# Substitutions in a minibinder against a 3'-5' exonuclease domain

Our target is a 3'-5' exonuclease domain-containing protein from Candidatus Niyogibacteria: MAKDIIVFDLETKKEFAEVGGREHPELLGVSMLCAYSYNDDKFSAFEEGELKDFESMLKNAGLLVGFNIRGFDLPVLQPYVGMNLKKLNFLDMMDGVVNAAGFRVSLDNLAKNTLGLAKSADGLQALEWFRQGKIQEVKEYCLKDVEVTKKLYEFGKANGHVKFVSRYSPEPQILKVDWSAAVADDGPQLSLI

Our starting design is a 63-residue minibinder: RRYTAEDALIEAVQEVGVFMLKNSPQMTEAEIKEYNLSHGYTEREWELGKLEYYRHYLGRDPQ

Modelled complex:
């Protein structure tokens, strides 16, 4: 069986205002991490105390996929795991968006205008659910965002583009993306460190 | 937490900067400002986007 492709997303315990700004994402903490495994065709959810199980899942992966993971999710996750996440074979879908557009575009904008998907709850709602101890709601939100990320990844990979809407034009605009990153054939970590 | 008001501001600021880069040969700064405000950018988004254009693309502050 080929090495796995894993799509993931996470929710945090804190927001940037609580940790002194955007320079230290490693201080935010993980409230929930959700992942989709292509090899298993399965969504999984991991609470903060279960992140070792997610790390085990990564050891069998040849590609890790997500949206804005280079600047956000990987730094947030790093304190919980022993492997060096920056050295993994990963595809950050946001990199392709910024390369094509010159600016960031939200996942919700891309998903709505590429896939016709309804706007999801924002991350502040998930943070508020966490503060209230509503962990099932956090989990369901996180799983939905992984599903949306997976569908956008599949569309962009298959079609070579995604769509967004800007304030300058009411019509969707095409962003050419290349999300055809190869799956590493010798494991999830391409470097020894 | 995936998308916040701060994320939306960053996105808007960067997009204004790109718009200025693309249109500065054909439009005056005053014309670009009026165009952006008429398309729903706030005064704050305009000012920060102009700063983004100058610092990121021109390497200097606005005059």
């Amino acid at each position: 069986m080929a090495k796995d492709i894993i799509v993931f997303d996470l929710e945090t315990k804190k927001e940037f205002a609580e940790v002194g700004g955007r320079e230290h994402p490693e201080l935010l903490g993980v409230s929930m991490l959700c992942a989709y495994s292509y090899n298993d065709d399965k969504f999984s959810a991991f609470e903060e105390g279960e992140l070792k199980d997610f790390e085990s899942m990564l050891k069998n992966a040849g590609l890790l996929v997500g949206f804005n993971i280079r600047g956000f999710d990987l730094p947030v996750l790093q304190p919980y795991v022993g492997m060096n996440l920056k050295k993994l074979n990963f595809l950050d879908m946001m990199d392709g968006v910024v390369n094509a557009a010159g600016f960031r575009v939200s996942l919700d904008n891309l998903a709505k205008n590429t896939l016709g998907l309804a706007k999801s709850a924002d991350g502040l709602q998930a943070l508020e659910w966490f503060r209230q101890g509503k962990i099932q709601e956090v989990k369901e939100y996180c799983l939905k965002d992984v599903e949306v990320t997976k569908k956008l990844y599949e569309f962009g990979k298959a079609n070579g583009h995604v769509k967004f809407v800007s304030r300058y034009s009411p019509e969707p605009q095409i962003l050419k993306v290349d999300w055809s990153a190869a799956v590493a054939d010798d494991g999830p970590q391409l470097s020894l460190i | 937490r995936r998308y916040t008001a701060e994320d939306a501001l960053i996105e808007a600021v960067q997009e204004v900067g790109v718009f200025m880069l693309k249109n500065s040969p054909q439009m005056t700064e005053a014309e670009i400002k009026e165009y952006n405000l008429s398309h729903g950018y706030t005064e704050r988004e305009w000012e920060l986007g102009k700063l983004e254009y100058y610092r990121h693309y021109l390497g200097r502050d606005p005059q």

Let's begin with the site. The binder's first helix runs past target Arg22 and along the target loop from Gly102 to Ser106. Its second helix, the following loop and its third helix gather around target Arg167 and Tyr168, while its N-terminal tail lies near target Glu11.

Every structure and every change in binding we discuss is a computed prediction, with no experiment behind it. We compare each mutant with the template, the best design so far, which at first is the starting design.

## p.Asp7Ser

The first mutant, p.Asp7Ser, is predicted to diminish binding greatly. Binder Asp7, in the first helix, forms a salt bridge with target Arg22. Serine is short and uncharged, and with it the binder has no reliable placement. The lost charge pair is a plausible cause.

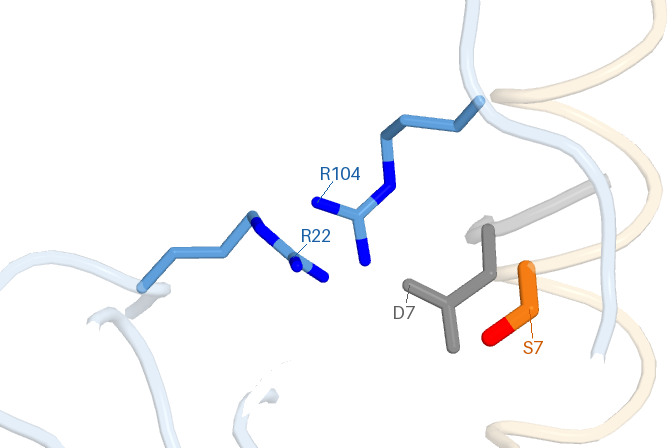
Here is p.Asp7Ser with target Arg22 and Arg104; in the close-ups, the old side chain is gray, the new one orange and the target blue. Throughout, dashed lines are the polar contacts of just the one model drawn; some don't hold up in repeat predictions, and the text doesn't count them.

## p.Tyr41Glu

With p.Tyr41Glu, we expect a much weaker binder. The loop residue Tyr41 rests against target Arg167 and Tyr168. Glutamate keeps touching Arg167 and adds a salt bridge to it, but leaves Tyr168, and binder Gly40 loses its backbone hydrogen bond to Arg167. Binder Asp7 and Glu15 gain contacts too, yet these apparently cannot make up for an aromatic ring.

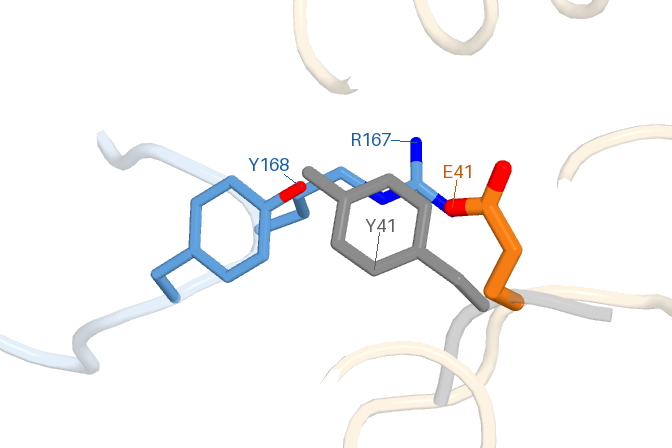
This view shows p.Tyr41Glu beside target Arg167 and Tyr168.

## p.Glu11Pro

Next, p.Glu11Pro is predicted to be very harmful. From the first helix, binder Glu11 lies against target Arg104 and Val105 and hydrogen-bonds to the backbone of Ser106. The mutant cannot be positioned with confidence. Proline removes the carboxylate and tends to break helices, and either could be responsible.

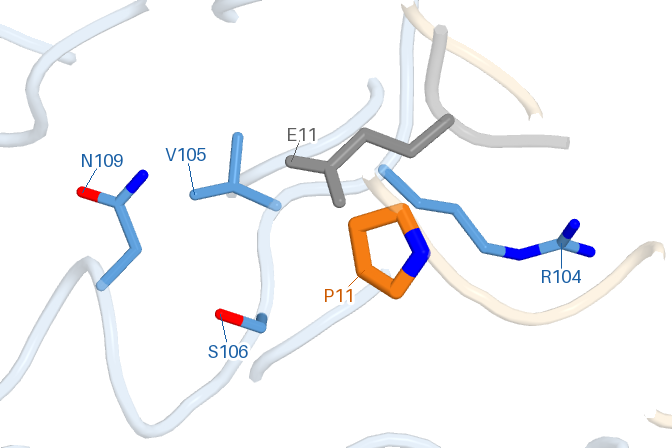
We see p.Glu11Pro with target Arg104, Val105, Ser106 and Asn109.

## p.Phe19Arg

Predicted binding is essentially unchanged by p.Phe19Arg. Like the phenylalanine, arginine reaches from the first helix to lie on target Tyr168, and it adds a hydrogen bond to target Gln173. Binder Tyr35 gains a hydrogen bond to the Tyr168 backbone, while binder His39 slips off that residue. A long side chain with a flat tip seems able to stand in for the ring. We keep the template.

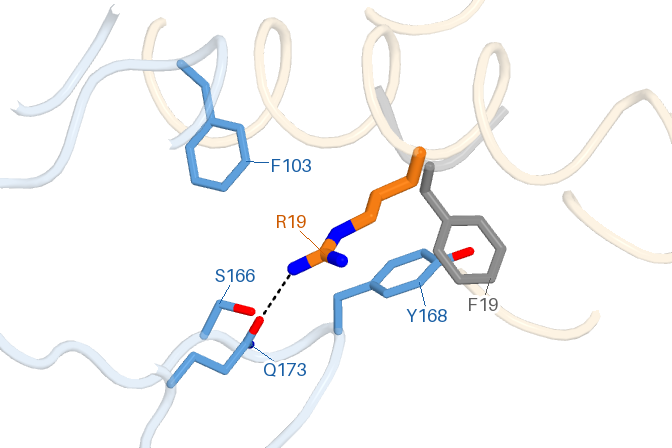
Target Phe103, Ser166, Tyr168 and Gln173 accompany p.Phe19Arg.

## p.Arg1His and p.Asp7Trp

Together, p.Arg1His and p.Asp7Trp are expected to give a far weaker binder. The backbone of binder Arg1 hydrogen-bonds to target Glu11; that of histidine bonds to target Asp9 and Asp145 instead, and the residue meets Phe67 and Leu107. Tryptophan trades the Arg22 salt bridge for packing against target Phe16, Phe72 and Arg104. Binder Glu15 also loses its hydrogen bond to target Ser166. We cannot divide the blame, though once again the acid at position 7 is gone.

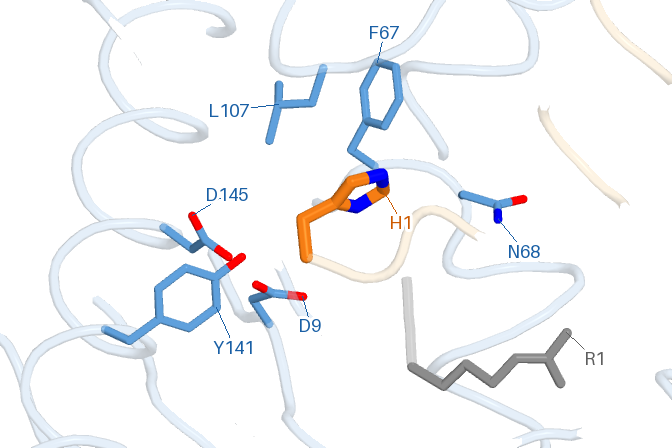
With the old binder laid onto the new pose, p.Arg1His appears among target Asp9, Phe67, Asn68, Leu107, Tyr141 and Asp145.

## p.Asn36Ala

For p.Asn36Ala, the prediction is sharply diminished binding. Binder Asn36, in the second helix, both touches target Tyr168 and hydrogen-bonds to it. Alanine has no amide to offer, and the complex becomes uncertain. This suggests that Tyr168 needs a polar partner as well as cover for its ring.

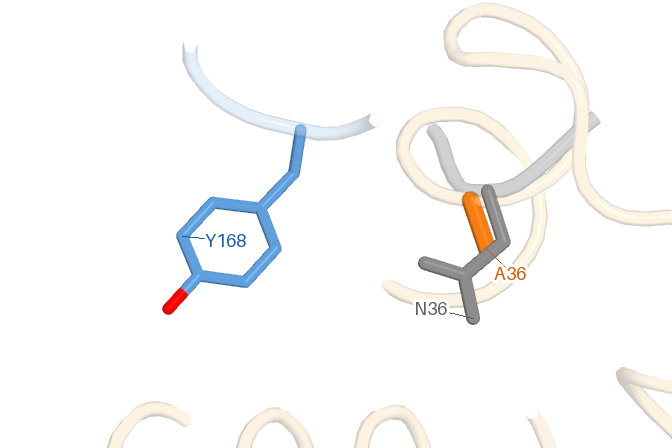
Here p.Asn36Ala is drawn with target Tyr168.

## p.Arg2His and p.Glu15Asp

Combining p.Arg2His with p.Glu15Asp is predicted to be severely harmful. Binder Arg2 only grazes target Glu11. Binder Glu15, in the first helix, lies against target Phe103 and Tyr168 and hydrogen-bonds to Ser166. No dependable pose emerges for the mutant. Aspartate keeps the charge but is one methylene shorter, so lost reach is a reasonable suspicion, although the pair does not isolate it.

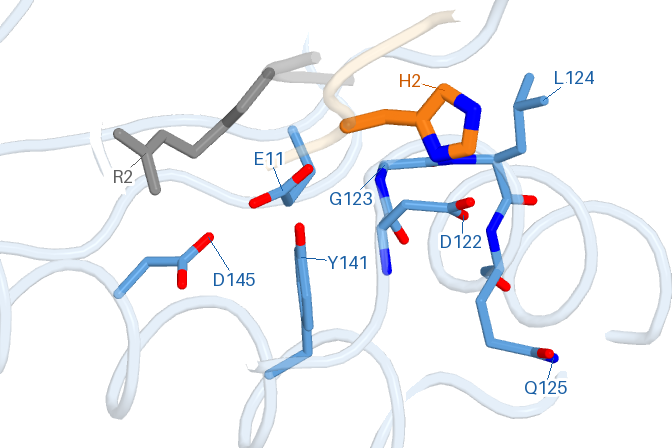
Laid onto the earlier design's pose, p.Arg2His is shown with target Glu11, Asp122 through Gln125, Tyr141 and Asp145.

## p.Phe19Leu

The p.Phe19Leu mutant is expected to be a weaker binder. Leucine still touches target Tyr168, but binder Asn36 stops packing there, and a new contact between binder Arg2 and target Gly123 does not compensate. Perhaps a short, branched side chain covers the tyrosine less well than the broader phenylalanine or arginine.

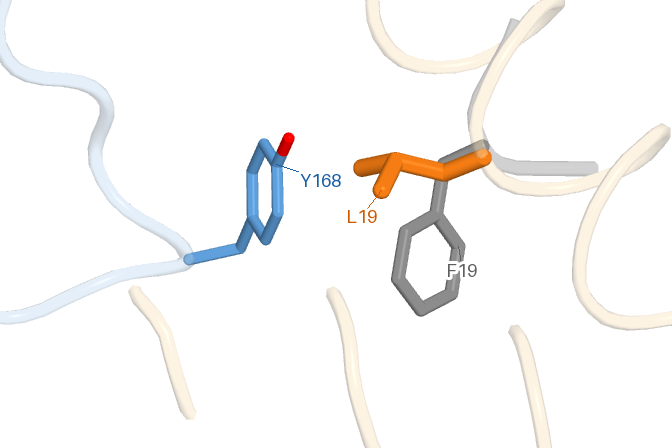
This is p.Phe19Leu next to target Tyr168.

## p.His39Lys

The substitution p.His39Lys is predicted to be harmless, though no improvement. In the second helix, histidine touches target Arg167 and Tyr168, whereas lysine touches only Tyr168. Elsewhere, binder Arg2 gains a salt bridge with target Glu15. The position appears to have some latitude, and the template stays.

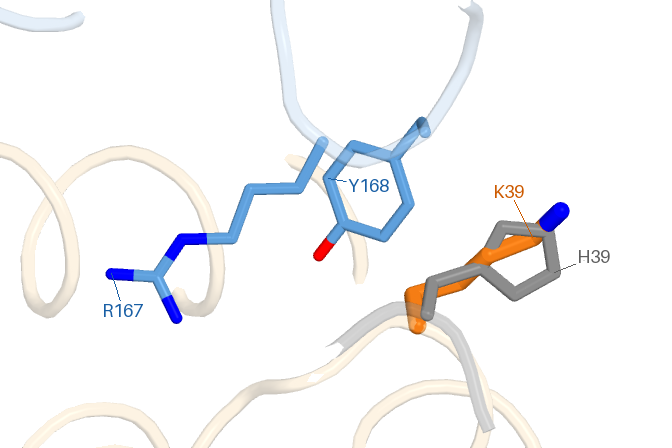
We look at p.His39Lys with target Arg167 and Tyr168.

## p.Tyr41Trp and p.Glu45Gln

Making both p.Tyr41Trp and p.Glu45Gln leaves predicted binding about level. Tryptophan keeps the packing on target Arg167 and Tyr168 and adds a hydrogen bond to the latter. In the third helix, glutamine gives up the salt bridge from Glu45 to Arg167 and hardly reaches it. Binder Arg2 again pairs with target Glu15. Gains and losses may cancel, or each may be small; neither substitution is carried forward.

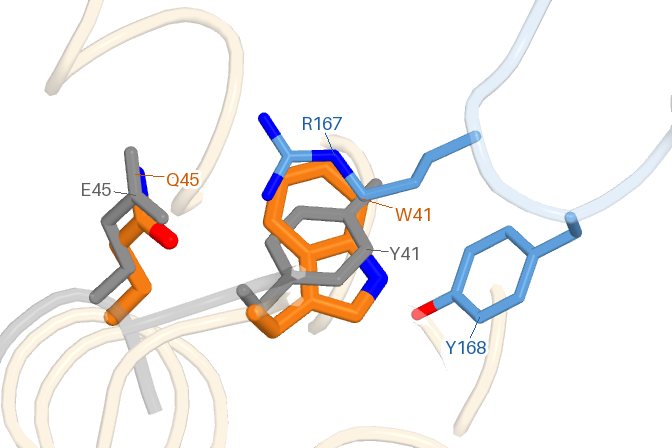
Both p.Tyr41Trp and p.Glu45Gln are shown with target Arg167 and Tyr168.

## p.Ile10Pro and p.Asn36Arg

A far weaker binder is expected from p.Ile10Pro with p.Asn36Arg. In the template, Ile10 leans on target Arg22 and Asn36 bonds to target Tyr168; the mutant finds no convincing placement. Proline may distort the first helix, and arginine may be too long for the asparagine's place. Either might suffice.

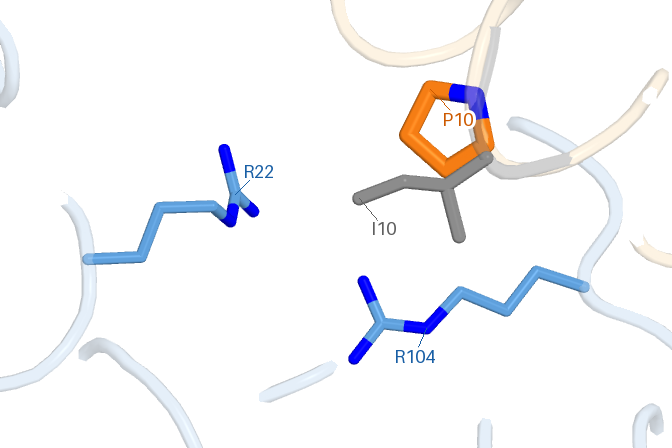
Laid onto the earlier design's pose, p.Ile10Pro appears with target Arg22 and Arg104.

## p.Glu15Asp and p.Glu45Ser

Pairing p.Glu15Asp with p.Glu45Ser is predicted to diminish binding drastically. One shortens the binder's acid beside target Phe103, Ser166 and Tyr168, and the other removes the charge facing target Arg167. The binding mode is left unresolved. Since an earlier mutant tolerates losing that salt bridge, suspicion leans toward position 15, without proof.

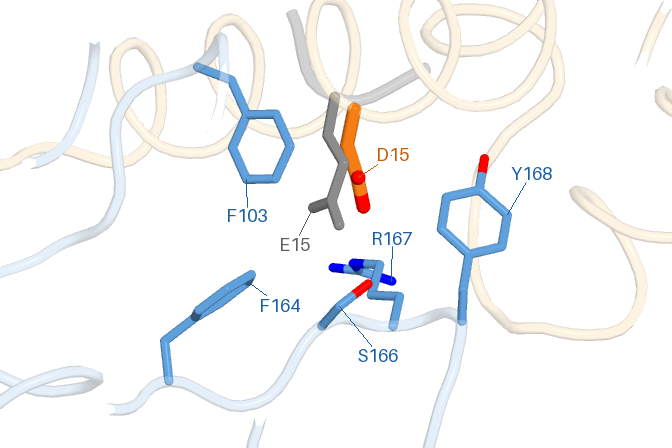
Around p.Glu15Asp we see target Phe103, Phe164, Ser166, Arg167 and Tyr168.

## p.Gln14Arg

We come to p.Gln14Arg, which is predicted to be highly harmful. Binder Gln14, in the first helix, rests on target Phe103 and hydrogen-bonds to the backbone of Arg104. With arginine, there is no trustworthy pose. A longer, positive side chain probably fits that backbone poorly, and may be repelled by Arg104 itself.

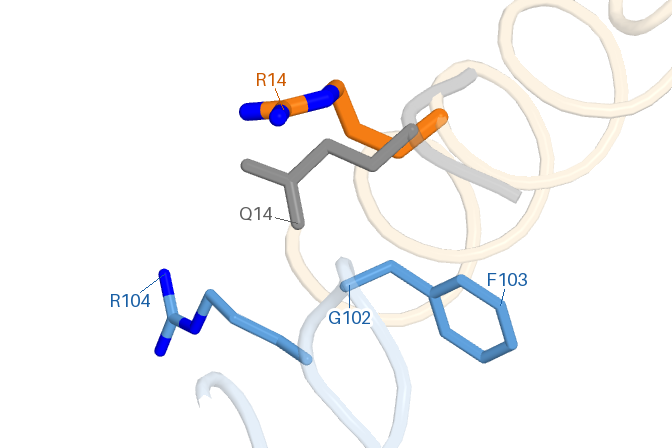
This close-up places p.Gln14Arg by target Gly102, Phe103 and Arg104.

## p.Thr28Ser and p.Tyr41Phe

The mutant carrying p.Thr28Ser and p.Tyr41Phe is expected to be a stronger binder. Loop position 28 makes no lasting contact with the target, before or after. Phenylalanine packs against target Arg167 and Tyr168 as tyrosine does, so the hydroxyl looks dispensable. Binder Glu15 actually loses its hydrogen bond to target Ser166. The contacts do not explain the gain, and we cannot credit either substitution alone. Both enter the template.

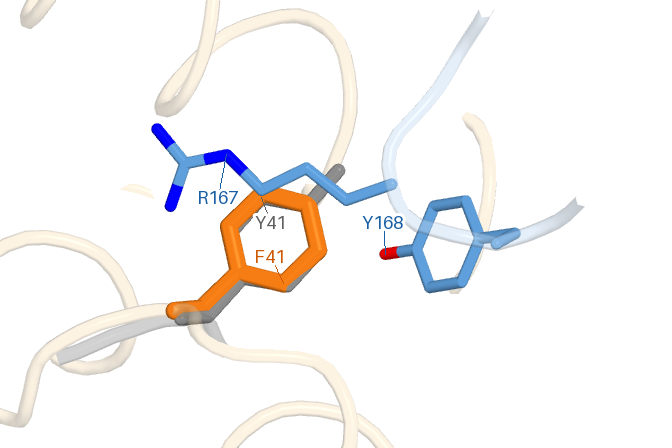
Here p.Tyr41Phe sits with target Arg167 and Tyr168.

## p.Glu11Gln

On this new template, p.Glu11Gln is predicted to diminish binding steeply. Binder Glu11 lies along target Arg104 through Ser106, bonding to the Ser106 backbone. Glutamine instead touches target Phe103 and Val105 and hydrogen-bonds to Asn109 and the backbone of Val165. Binder Asp7 and Ile10 let go of target Arg22, and the tail shifts from target Ser106 toward Gly123 and Leu124. Glutamine is nearly the same size, so the carboxylate likely keeps the helix in register.

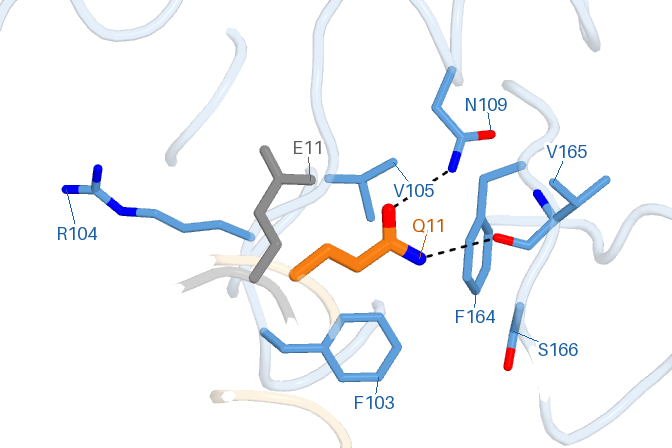
We see p.Glu11Gln among target Phe103 through Val105, Asn109, and Phe164 through Ser166.

## p.Arg2Pro

Now p.Arg2Pro is predicted to boost binding. In the binder's tail, Arg2 merely brushes target Glu11, Gly123, Leu124 and Leu127, whereas proline settles against target Thr12 and Phe72. Binder Arg1 loses a backbone hydrogen bond to target Asp145, but gains a salt bridge with Asp9 and a main-chain hydrogen bond with Leu10. Binder Glu15 regains its bond to target Ser166. Proline plausibly stiffens the tail and steers Arg1 into place. This mutant becomes the template.

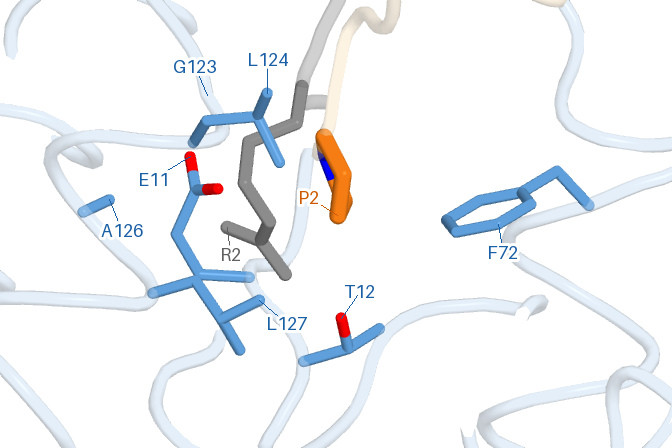
Target Glu11, Thr12, Phe72, Gly123, Leu124, Ala126 and Leu127 are drawn with p.Arg2Pro.

## p.Tyr3Phe and p.Phe19Asn

Adding p.Tyr3Phe and p.Phe19Asn is predicted to be harmful. Binder position 3, in the tail, still touches target Ser106, and position 19 still touches target Tyr168, but the bond from binder Glu15 to target Ser166 disappears. That loss has also accompanied a predicted gain, so it explains little. A small residue at 19 would echo the leucine result, though the missing hydroxyl at 3 could contribute.

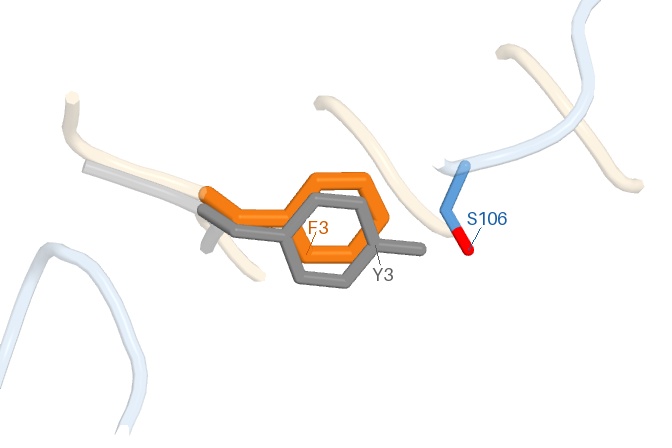
This view shows p.Tyr3Phe with target Ser106.

## p.Glu15Asp and p.Phe41Ile

With p.Glu15Asp and p.Phe41Ile, we expect a very much weaker binder. The template's Glu15 spans target Phe103, Ser166 and Tyr168, and its Phe41 covers target Arg167 and Tyr168. The mutant cannot be docked with any certainty. Shortening the acid and removing the ring both recall earlier predicted losses, and we cannot separate them.

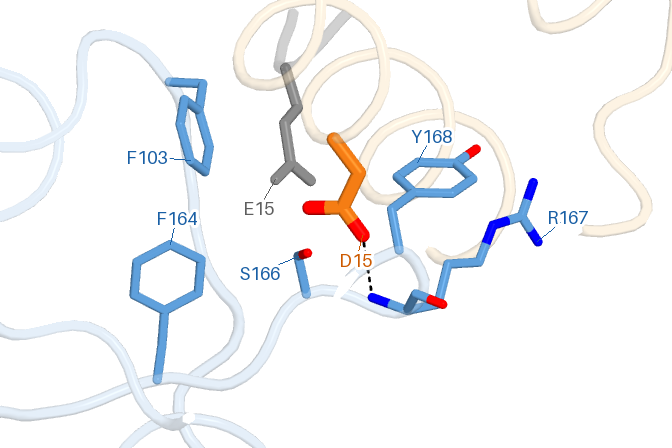
Here is p.Glu15Asp amid target Phe103, Phe164, Ser166, Arg167 and Tyr168.

## The final design and what the target wants

The best design carries p.Arg2Pro, p.Thr28Ser and p.Tyr41Phe. It is expected to be a much stronger binder than the start, and its interface is modelled with confidence.

Its sequence is: RPYTAEDALIEAVQEVGVFMLKNSPQMSEAEIKEYNLSHGFTEREWELGKLEYYRHYLGRDPQ

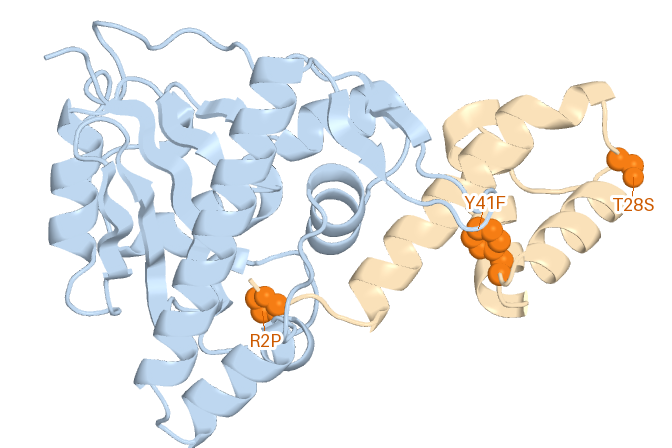
The whole final complex shows the target in pale blue and the binder in pale orange, with side chains that differ from the start as orange spheres.

So what do the predictions favor? Along the binder's first helix, they favor an acid at 7 for target Arg22, which binder Glu6 and Ile10 also contact. They favor glutamate at 11 and glutamine at 14, each bonded to the backbone of the target's Arg104 to Ser106 stretch. Glutamate at 15 looks worth keeping: every aspartate mutant is predicted to be far weaker, although each carries another substitution.

Around target Arg167 and Tyr168, they favor asparagine at binder position 36, an aromatic ring at 41, and phenylalanine or arginine at 19. Position 39 accepts lysine, and 45 can lose its charge, at least alongside tryptophan at 41.

In the tail, they favor proline at 2 against target Thr12 and Phe72. In the final model, binder Arg1 then pairs with target Asp9 and Asp73.

The predictions argue against proline within the first helix, neutralizing 7 or 11, arginine at 14, and smaller side chains at 19 or 36. They also argue against trading the ring at 41 for a salt bridge: against this target, a new contact is not necessarily a better one.